The target was an HK97 gp10 family phage protein from Micromonosporaceae, or possibly one domain of it. Its site combined a largely hydrophobic helix face with nearby loops and helices, and the binder was a nanobody.

Target sequence: MARTKITFKPGALERIGRQAVEQFNAKMQPVMDEVFEECSGRPVGEVKPVLARHWTAGGGKPIPEPQLTRWAELISGGQRIVLRNGG

Starting nanobody: QVQLVESGGGLVQAGASLRLSCAASGSTFWKYVLFAGWYRQAPGKQRELVAAIITLSGSTNYADSVKGRFTISRDRAKNMVYLQMNSLKPEDTAVYYCNFLEPDFGNPEESWGQGTQVTVSS

Computed backbone of the complex, before any changes:
């Protein structure tokens, strides 16, 4: 299991901002788990489009490079991504 | 780049009402924002969060000093966030700013617009 984080603009450390991030991660974790179940262990080139499509369909801002490739490499290597607050 | 423009401020008597507006110029802005908030800063004081709305759940939060008097709301279709301020007091005098939280995969920088001045006379 690989732990990753999404960083946020300044102000995310306030209690209400942390609350918003927690709700977002809880919403998107099933999306990431679906990508893992669909394409864990497949070549990175097959994982990336599946990851990108599911993430944005689930309401996520498009993942920029190099982060998209890094996440796809983890999934390709059989590692589940767990979303958490930065830090 | 998204630009947020605050408006609706002015000079009013204690007890009056004002409605502040926050317009987003980027068409995709609200699509990915996790919360929007109104902040204020009086001379010589730190900027403080006054009201916030979490976009996913619709949950709102208020500073104790404004509970029952201020209401945050949004209009998704018009890409607007509002702050209704009732029963204004001289202590509410400040520059009011809107701001937001969105996911960032890099090293975010804090930036603020010019704000809108609210002045409440006794």

Numbering ran sequentially along each chain, without an antibody scheme. Initially, the binder's CDR1 and CDR2 loops lay along the target helix from I16 to K27, while CDR3 reached target F8, F24 and W71. Every structure and binding outcome here came from prediction, and nothing was measured. Each step mutated the template, meaning the best binder so far.

Step 1 paired W30T in CDR1 with P103Y in CDR3. W30 had no stable contact, while P103 rested on target F8 and F24. Predicted binding was improved, and the variant became the template. In a shifted pose, Y103 met target F24 and W55, T30 grazed target K61, and binder Y32 moved onto F24. The tyrosine ring plausibly suited this aromatic patch, although neither mutation was tested alone.

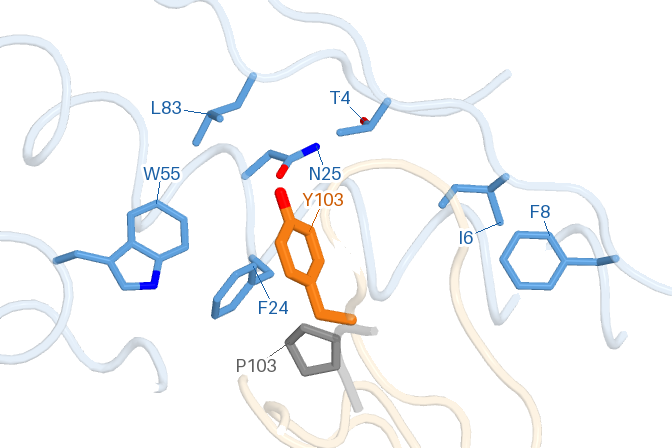
P103Y near target F8, F24 and W55, with the old side chain gray, the new one orange and target residues blue. These views use one predicted model apiece and draw its polar contacts as dashes; the discussion ignores those that don't recur across predictions.

Step 2 made L34Q and N107D. In CDR1, L34 had covered target A20, V21 and F24, whereas N107 in CDR3 had no regular partner. The variant was a far poorer predicted binder and could not be placed reliably. A polar amide was probably ill suited to those nonpolar side chains.

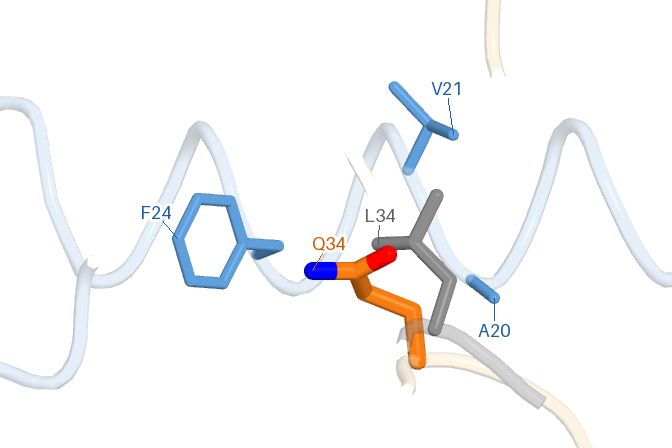
L34Q beside target A20, V21 and F24.

Step 3 combined Y32L with N61I in CDR2, replacing residues that touched target F24 and I16, respectively. Predicted binding was greatly reduced. No dependable pose emerged, so the loss of an aromatic partner for F24 was only a possible explanation.

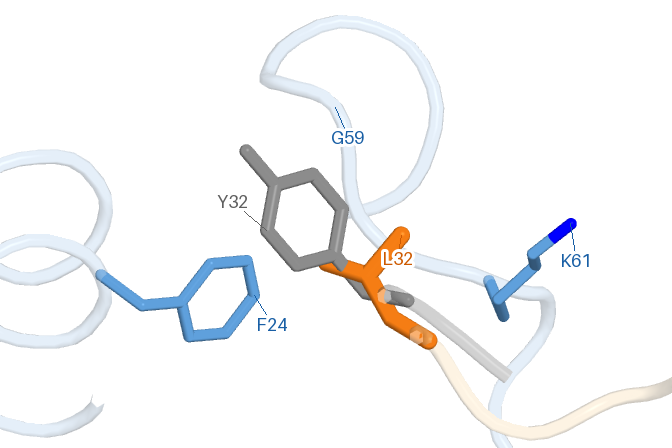
Y32L with target F24, G59 and K61.

Step 4 introduced Y32R and L34R, where both old residues had leaned on target F24. The pair was predicted to diminish binding sharply, and the pose was uncertain. Burying two positive charges against a hydrophobic surface would likely be costly.

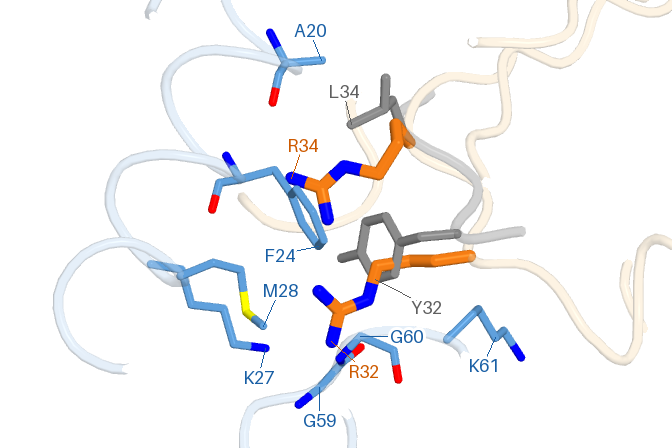
L34R and Y32R overlaid on the template's pose, near target A20, F24 and K27.

Step 5 made Y32W and L34N beside target F24, plus I54V and L56F in CDR2. I54 had contacted target I16, Q19 and A20, and L56 had contacted Q23 and K27. The result was a much poorer predicted binder with no trustworthy pose. A polar residue at position 34 was again a suspect, though one among four.

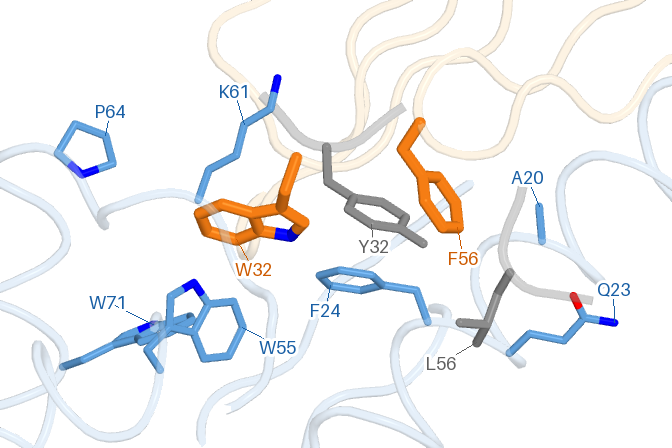
Y32W and L56F with target Q23, F24 and W55.

Step 6 tried Y103Q and F105Y in CDR3. Y103 had bridged target F24 and W55, while F105 sat among target W55, I63, P64, Q67 and W71. Predicted binding was reduced. Y105 kept those neighbors and added hydrogen bonds to the target backbone at K61 and P62, but Q103 lost W55, and binder L34 left target A20 and V21. The new bonds apparently could not repay the lost packing.

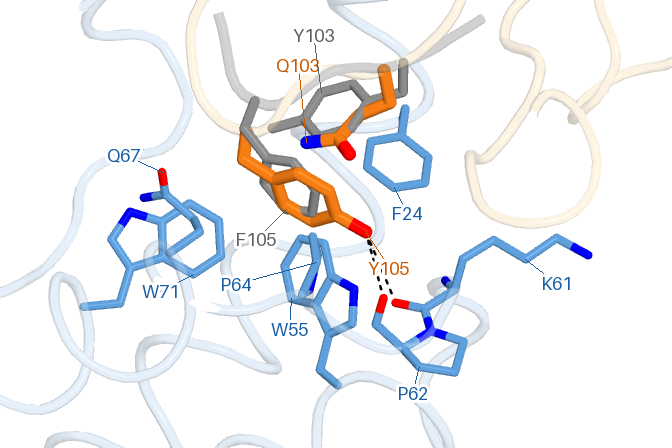
F105Y and Y103Q with target F24, W55, K61 and P62.

Step 7 replaced the same two rings, both neighbors of target W55, through Y103D and F105L. This gave a poorer predicted binder. D103 only brushed target F24, and L105 retained just P64 and Q67, suggesting that the smaller side chains left the target's tryptophans uncovered.

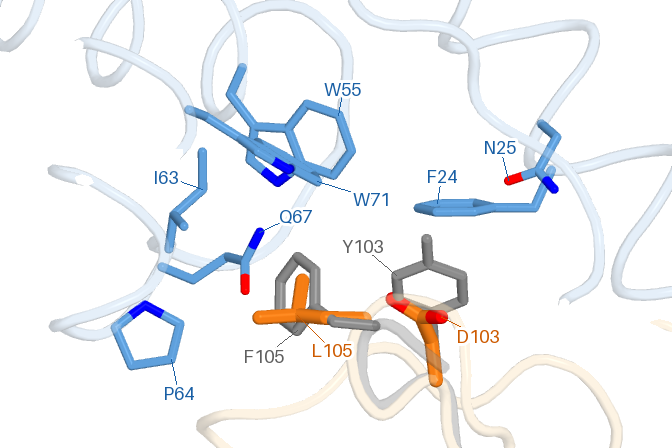
F105L and Y103D among target F24, W55, P64 and Q67.

Step 8 made L56E, beside target Q23 and K27, and F105W, in the patch around target W55 and W71. Predicted binding was essentially unchanged, so the template stayed. E56 kept its neighbors, reached target F24 and formed a salt bridge with K27, while W105 matched the old contacts. The cost of desolvating the charges may have offset the salt bridge.

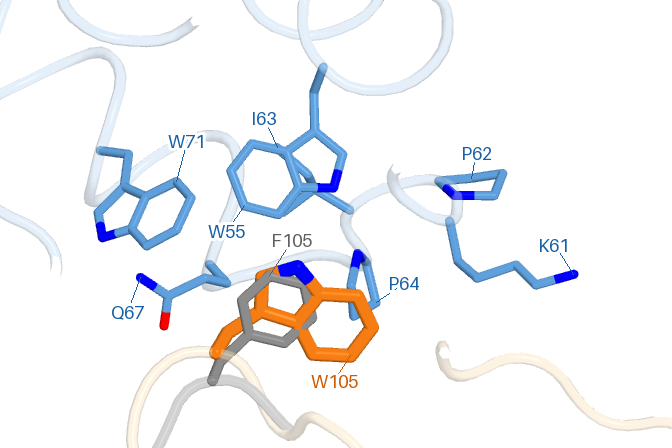
F105W among target W55, P64, Q67 and W71.

Step 9 brought F35S and D104Y. F35 in CDR1 had lain against target L13, G17 and A20, and D104 in CDR3 had no lasting contact. The variant was a better predicted binder, and both mutations were kept. S35 merely grazed target I16 and Y104 found no steady partner. Elsewhere, binder L49 and L101 gained target I16 and L13, respectively, and Y103 hydrogen-bonded to target N25. Removing a bulky ring may have let its neighbors settle onto the helix.

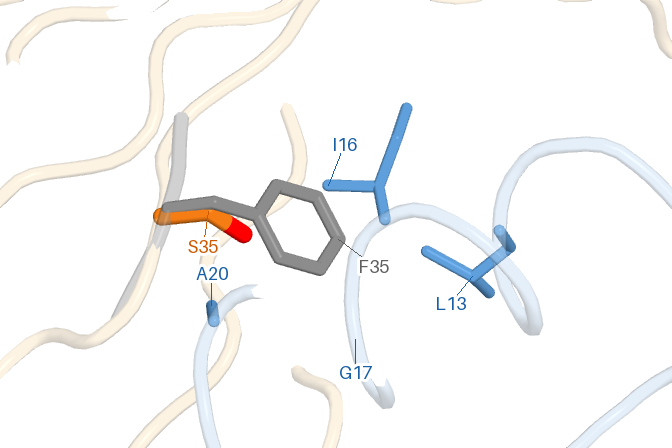
F35S beside target L13, I16, G17 and A20.

Step 10 tested F105G and N107R. By then F105 rested only on target Q67, and N107 hydrogen-bonded to the backbone of target G86. These mutations were predicted to diminish binding. The pose moved, G105 scarcely reached Q67, and R107 had no stable contact, so the missing hydrogen bond may have mattered.

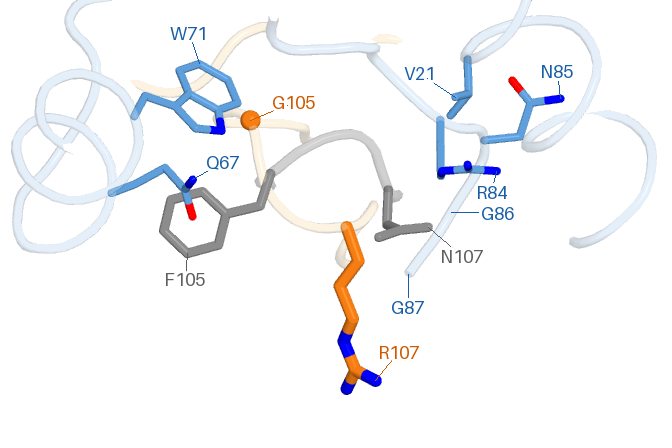
N107R and F105G with target Q67 and G86.

Step 11 combined F29S, K31R, F105G and E110D. F29 and K31 in CDR1 had skimmed target K61, and F105 had touched Q67. E110 in CDR3 had lain against target K9 and L13, forming a salt bridge with the lysine. Predicted binding was improved, and all four entered the template. The new residues made only glancing contacts, but the pose shifted: binder L56 gained target F24, L101 gained target G17, and S57 added a backbone hydrogen bond to target Q23. The benefit perhaps came from this reseating. Evidently the ring at 105 was dispensable in this setting.

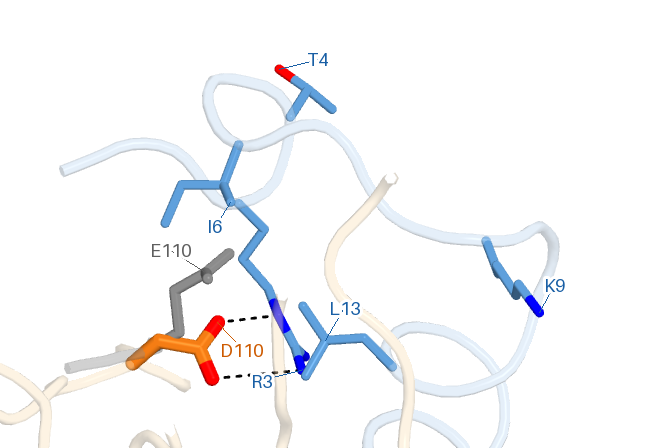
E110D near target K9 and L13.

Step 12 made S29D and Y103N. S29 had lightly touched target K61 and P62, while Y103 still spanned F24 and W55. A far poorer predicted binder resulted. The pose changed, D29 had no regular partner, N103 lost W55, and binder Y32 left F24. As with glutamine and aspartate, a smaller polar residue at 103 seemed unable to cover the aromatic patch.

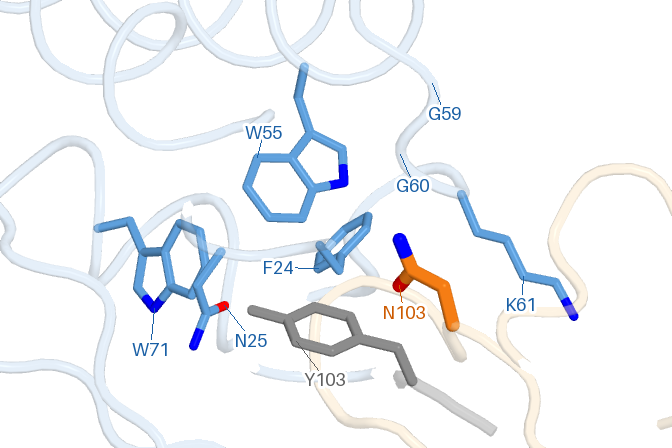
Y103N with target F24, N25 and W55.

Step 13 joined L34R to S57Y. L34 had contacted target A20 and F24, and S57 in CDR2 had hydrogen-bonded to target Q23. Predicted binding was severely reduced, with no reliable placement. The pair probably put charge on a nonpolar patch while disrupting a close polar fit.

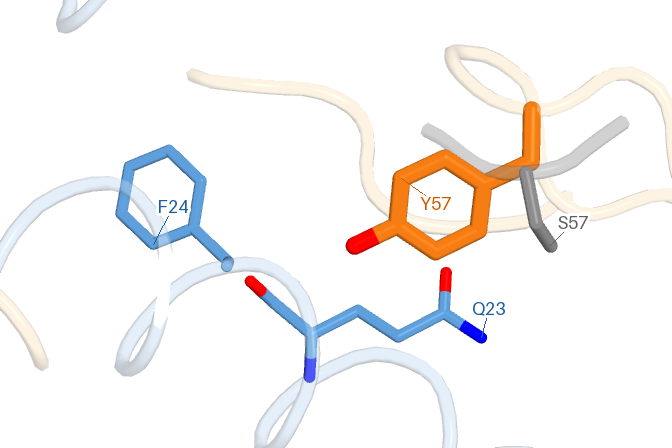
S57Y overlaid on the template's pose, beside target Q23 and F24.

Step 14 made E102F and P108T in CDR3. E102 had no persistent contact, and P108 lay against target V21 and G86. The mutations were predicted to boost binding and were carried forward. T108 kept V21, binder L34 regained it, and F102 had no steady partner. A change in loop shape was possible, but the contacts explained little.

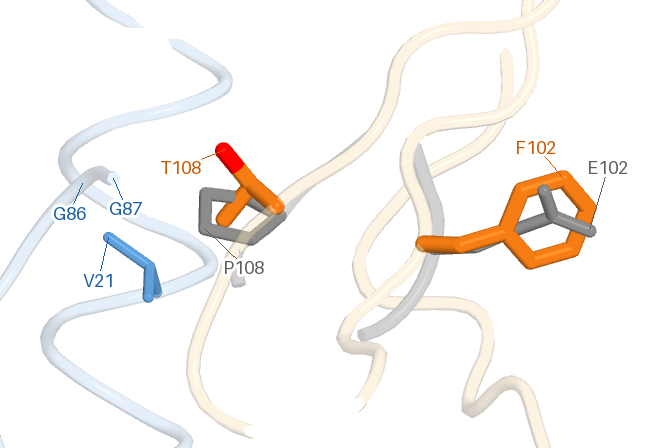
P108T and E102F with target V21, G86 and G87.

Step 15 tried L34Y and Y104Q. L34 had covered target A20, V21 and F24, and Y104 by then touched target P64. Predicted binding was greatly reduced. Y34 held the same neighbors, but Q104 lost P64, binder L56 and Y103 both lost F24, and S57 lost its backbone bond to target Q23. The larger ring at 34 may have crowded other residues off the helix.

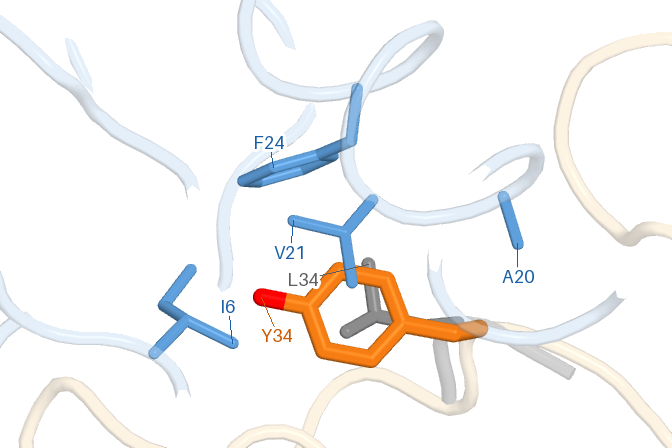
L34Y beside target A20, V21 and F24.

Step 16 combined Y32V, S57L, Y103F and D110F. On the target, Y32 had touched F24 and K61, S57 had bonded to Q23, Y103 had met V21, F24 and W55, and D110 had grazed L13. The variant was a poorer predicted binder. V32 and F103 both kept F24, and F110 settled against L13, but L57 lost the hydrogen bonds, and binder L34 and L56 each lost some contact with the helix. Extra hydrophobic surface apparently did not compensate.

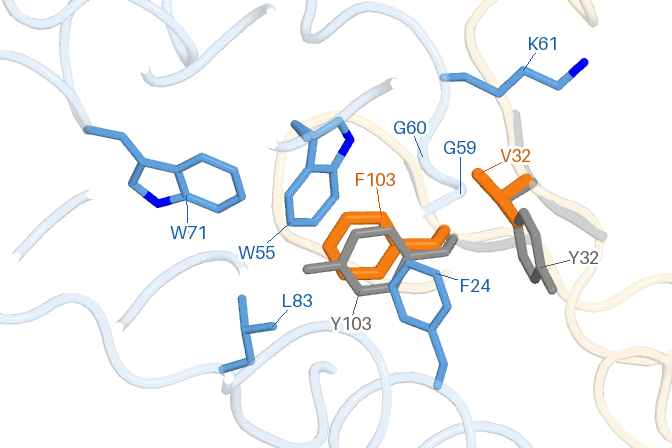
Y103F and Y32V with target F24, W55, K61 and W71.

Step 17 made Y32W, A52L, S57N and Y103G. A52 in CDR2 had sat against target I16, S57 had bonded to target Q23, and both tyrosines had touched F24. The set was predicted to diminish binding drastically, and no credible pose emerged. Crowding at 52 and removal of the ring at 103 were both plausible causes.

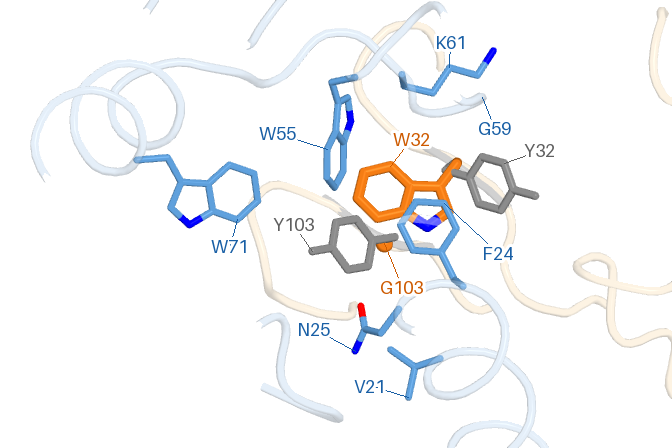
Y32W and Y103G overlaid on the template's pose, near target F24, W55 and K61.

Step 18 introduced S29D, A52P, L56K and Y104M. On the target, S29 had brushed K61 and P62, A52 had touched I16, L56 had met Q23, F24 and K27, and Y104 had rested on P64. Predicted binding was much reduced, and the pose was unresolved. Proline might have distorted the binder's strand, or lysine might have repelled target K27.

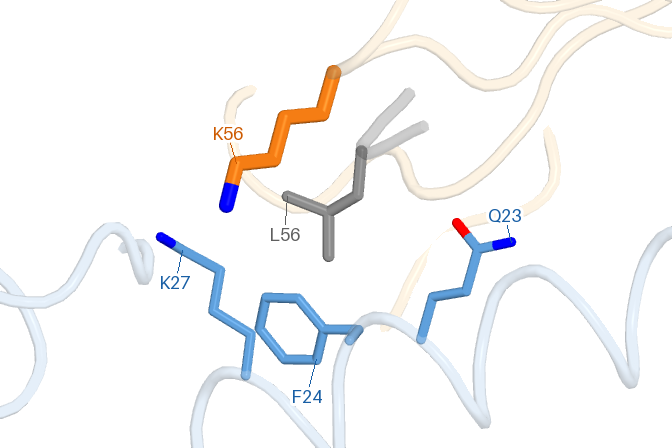
L56K overlaid on the template's pose, beside target Q23, F24 and K27.

Step 19 paired L56W with S111W. L56 had spanned target Q23, F24 and K27, while S111 in CDR3 had no stable contact. This was a poorer predicted binder. W56 lost Q23 and W111 gained no partner, hinting that the added bulk fitted less well.

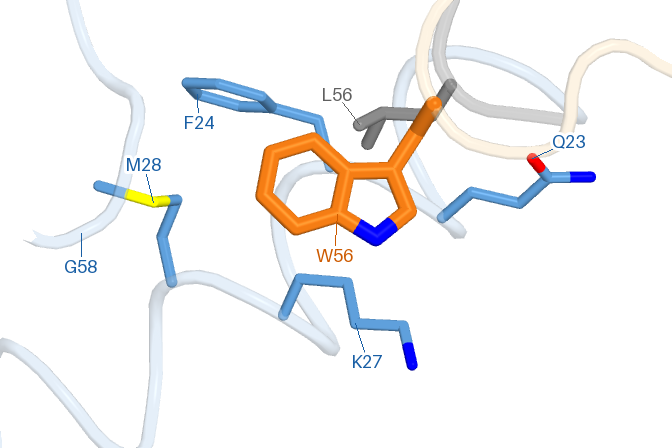
L56W beside target Q23, F24 and K27.

The best design was therefore the template from step 14, a far better predicted binder than the start, with a confidently modelled interface. It carried F29S, W30T, K31R, F35S, E102F, P103Y, D104Y, F105G, P108T and E110D.

Final nanobody: QVQLVESGGGLVQAGASLRLSCAASGSTSTRYVLSAGWYRQAPGKQRELVAAIITLSGSTNYADSVKGRFTISRDRAKNMVYLQMNSLKPEDTAVYYCNFLFYYGGNTEDSWGQGTQVTVSS

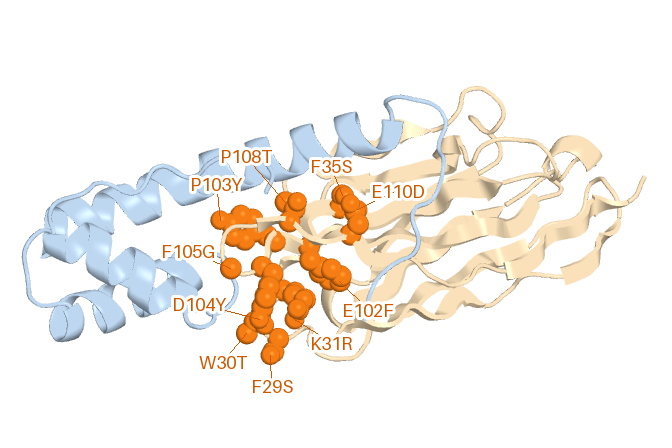
The whole final complex, with the target pale blue, the binder pale orange and side chains that differ from the start as orange spheres.

Overall, the predictions favored surrounding target F24 with binder Y32, L34, L56 and Y103. Position 34 appeared to need a medium-sized aliphatic side chain, and positions 32 and 103 did best with tyrosine, the latter reaching target W55. Leucine suited position 56, where glutamate also seemed tolerated. Along the helix, the favored binder kept a small A52 against target I16, a hydrophobic I54 against Q19 and A20, and S57 hydrogen-bonded to Q23. Its framework residues Y39, R47, L49 and W112 extended the interface over target I6, F8, A12, L13 and I16.

The predictions disfavored polar, charged or bulky aromatic residues at 34, smaller nonaromatic residues at 103, and replacement of Y32, A52 or S57. Because mutations always came in groups, these preferences were inferred from recurring patterns. The most consistent was that designs fared better when they preserved the close fit around target A20, Q23 and F24.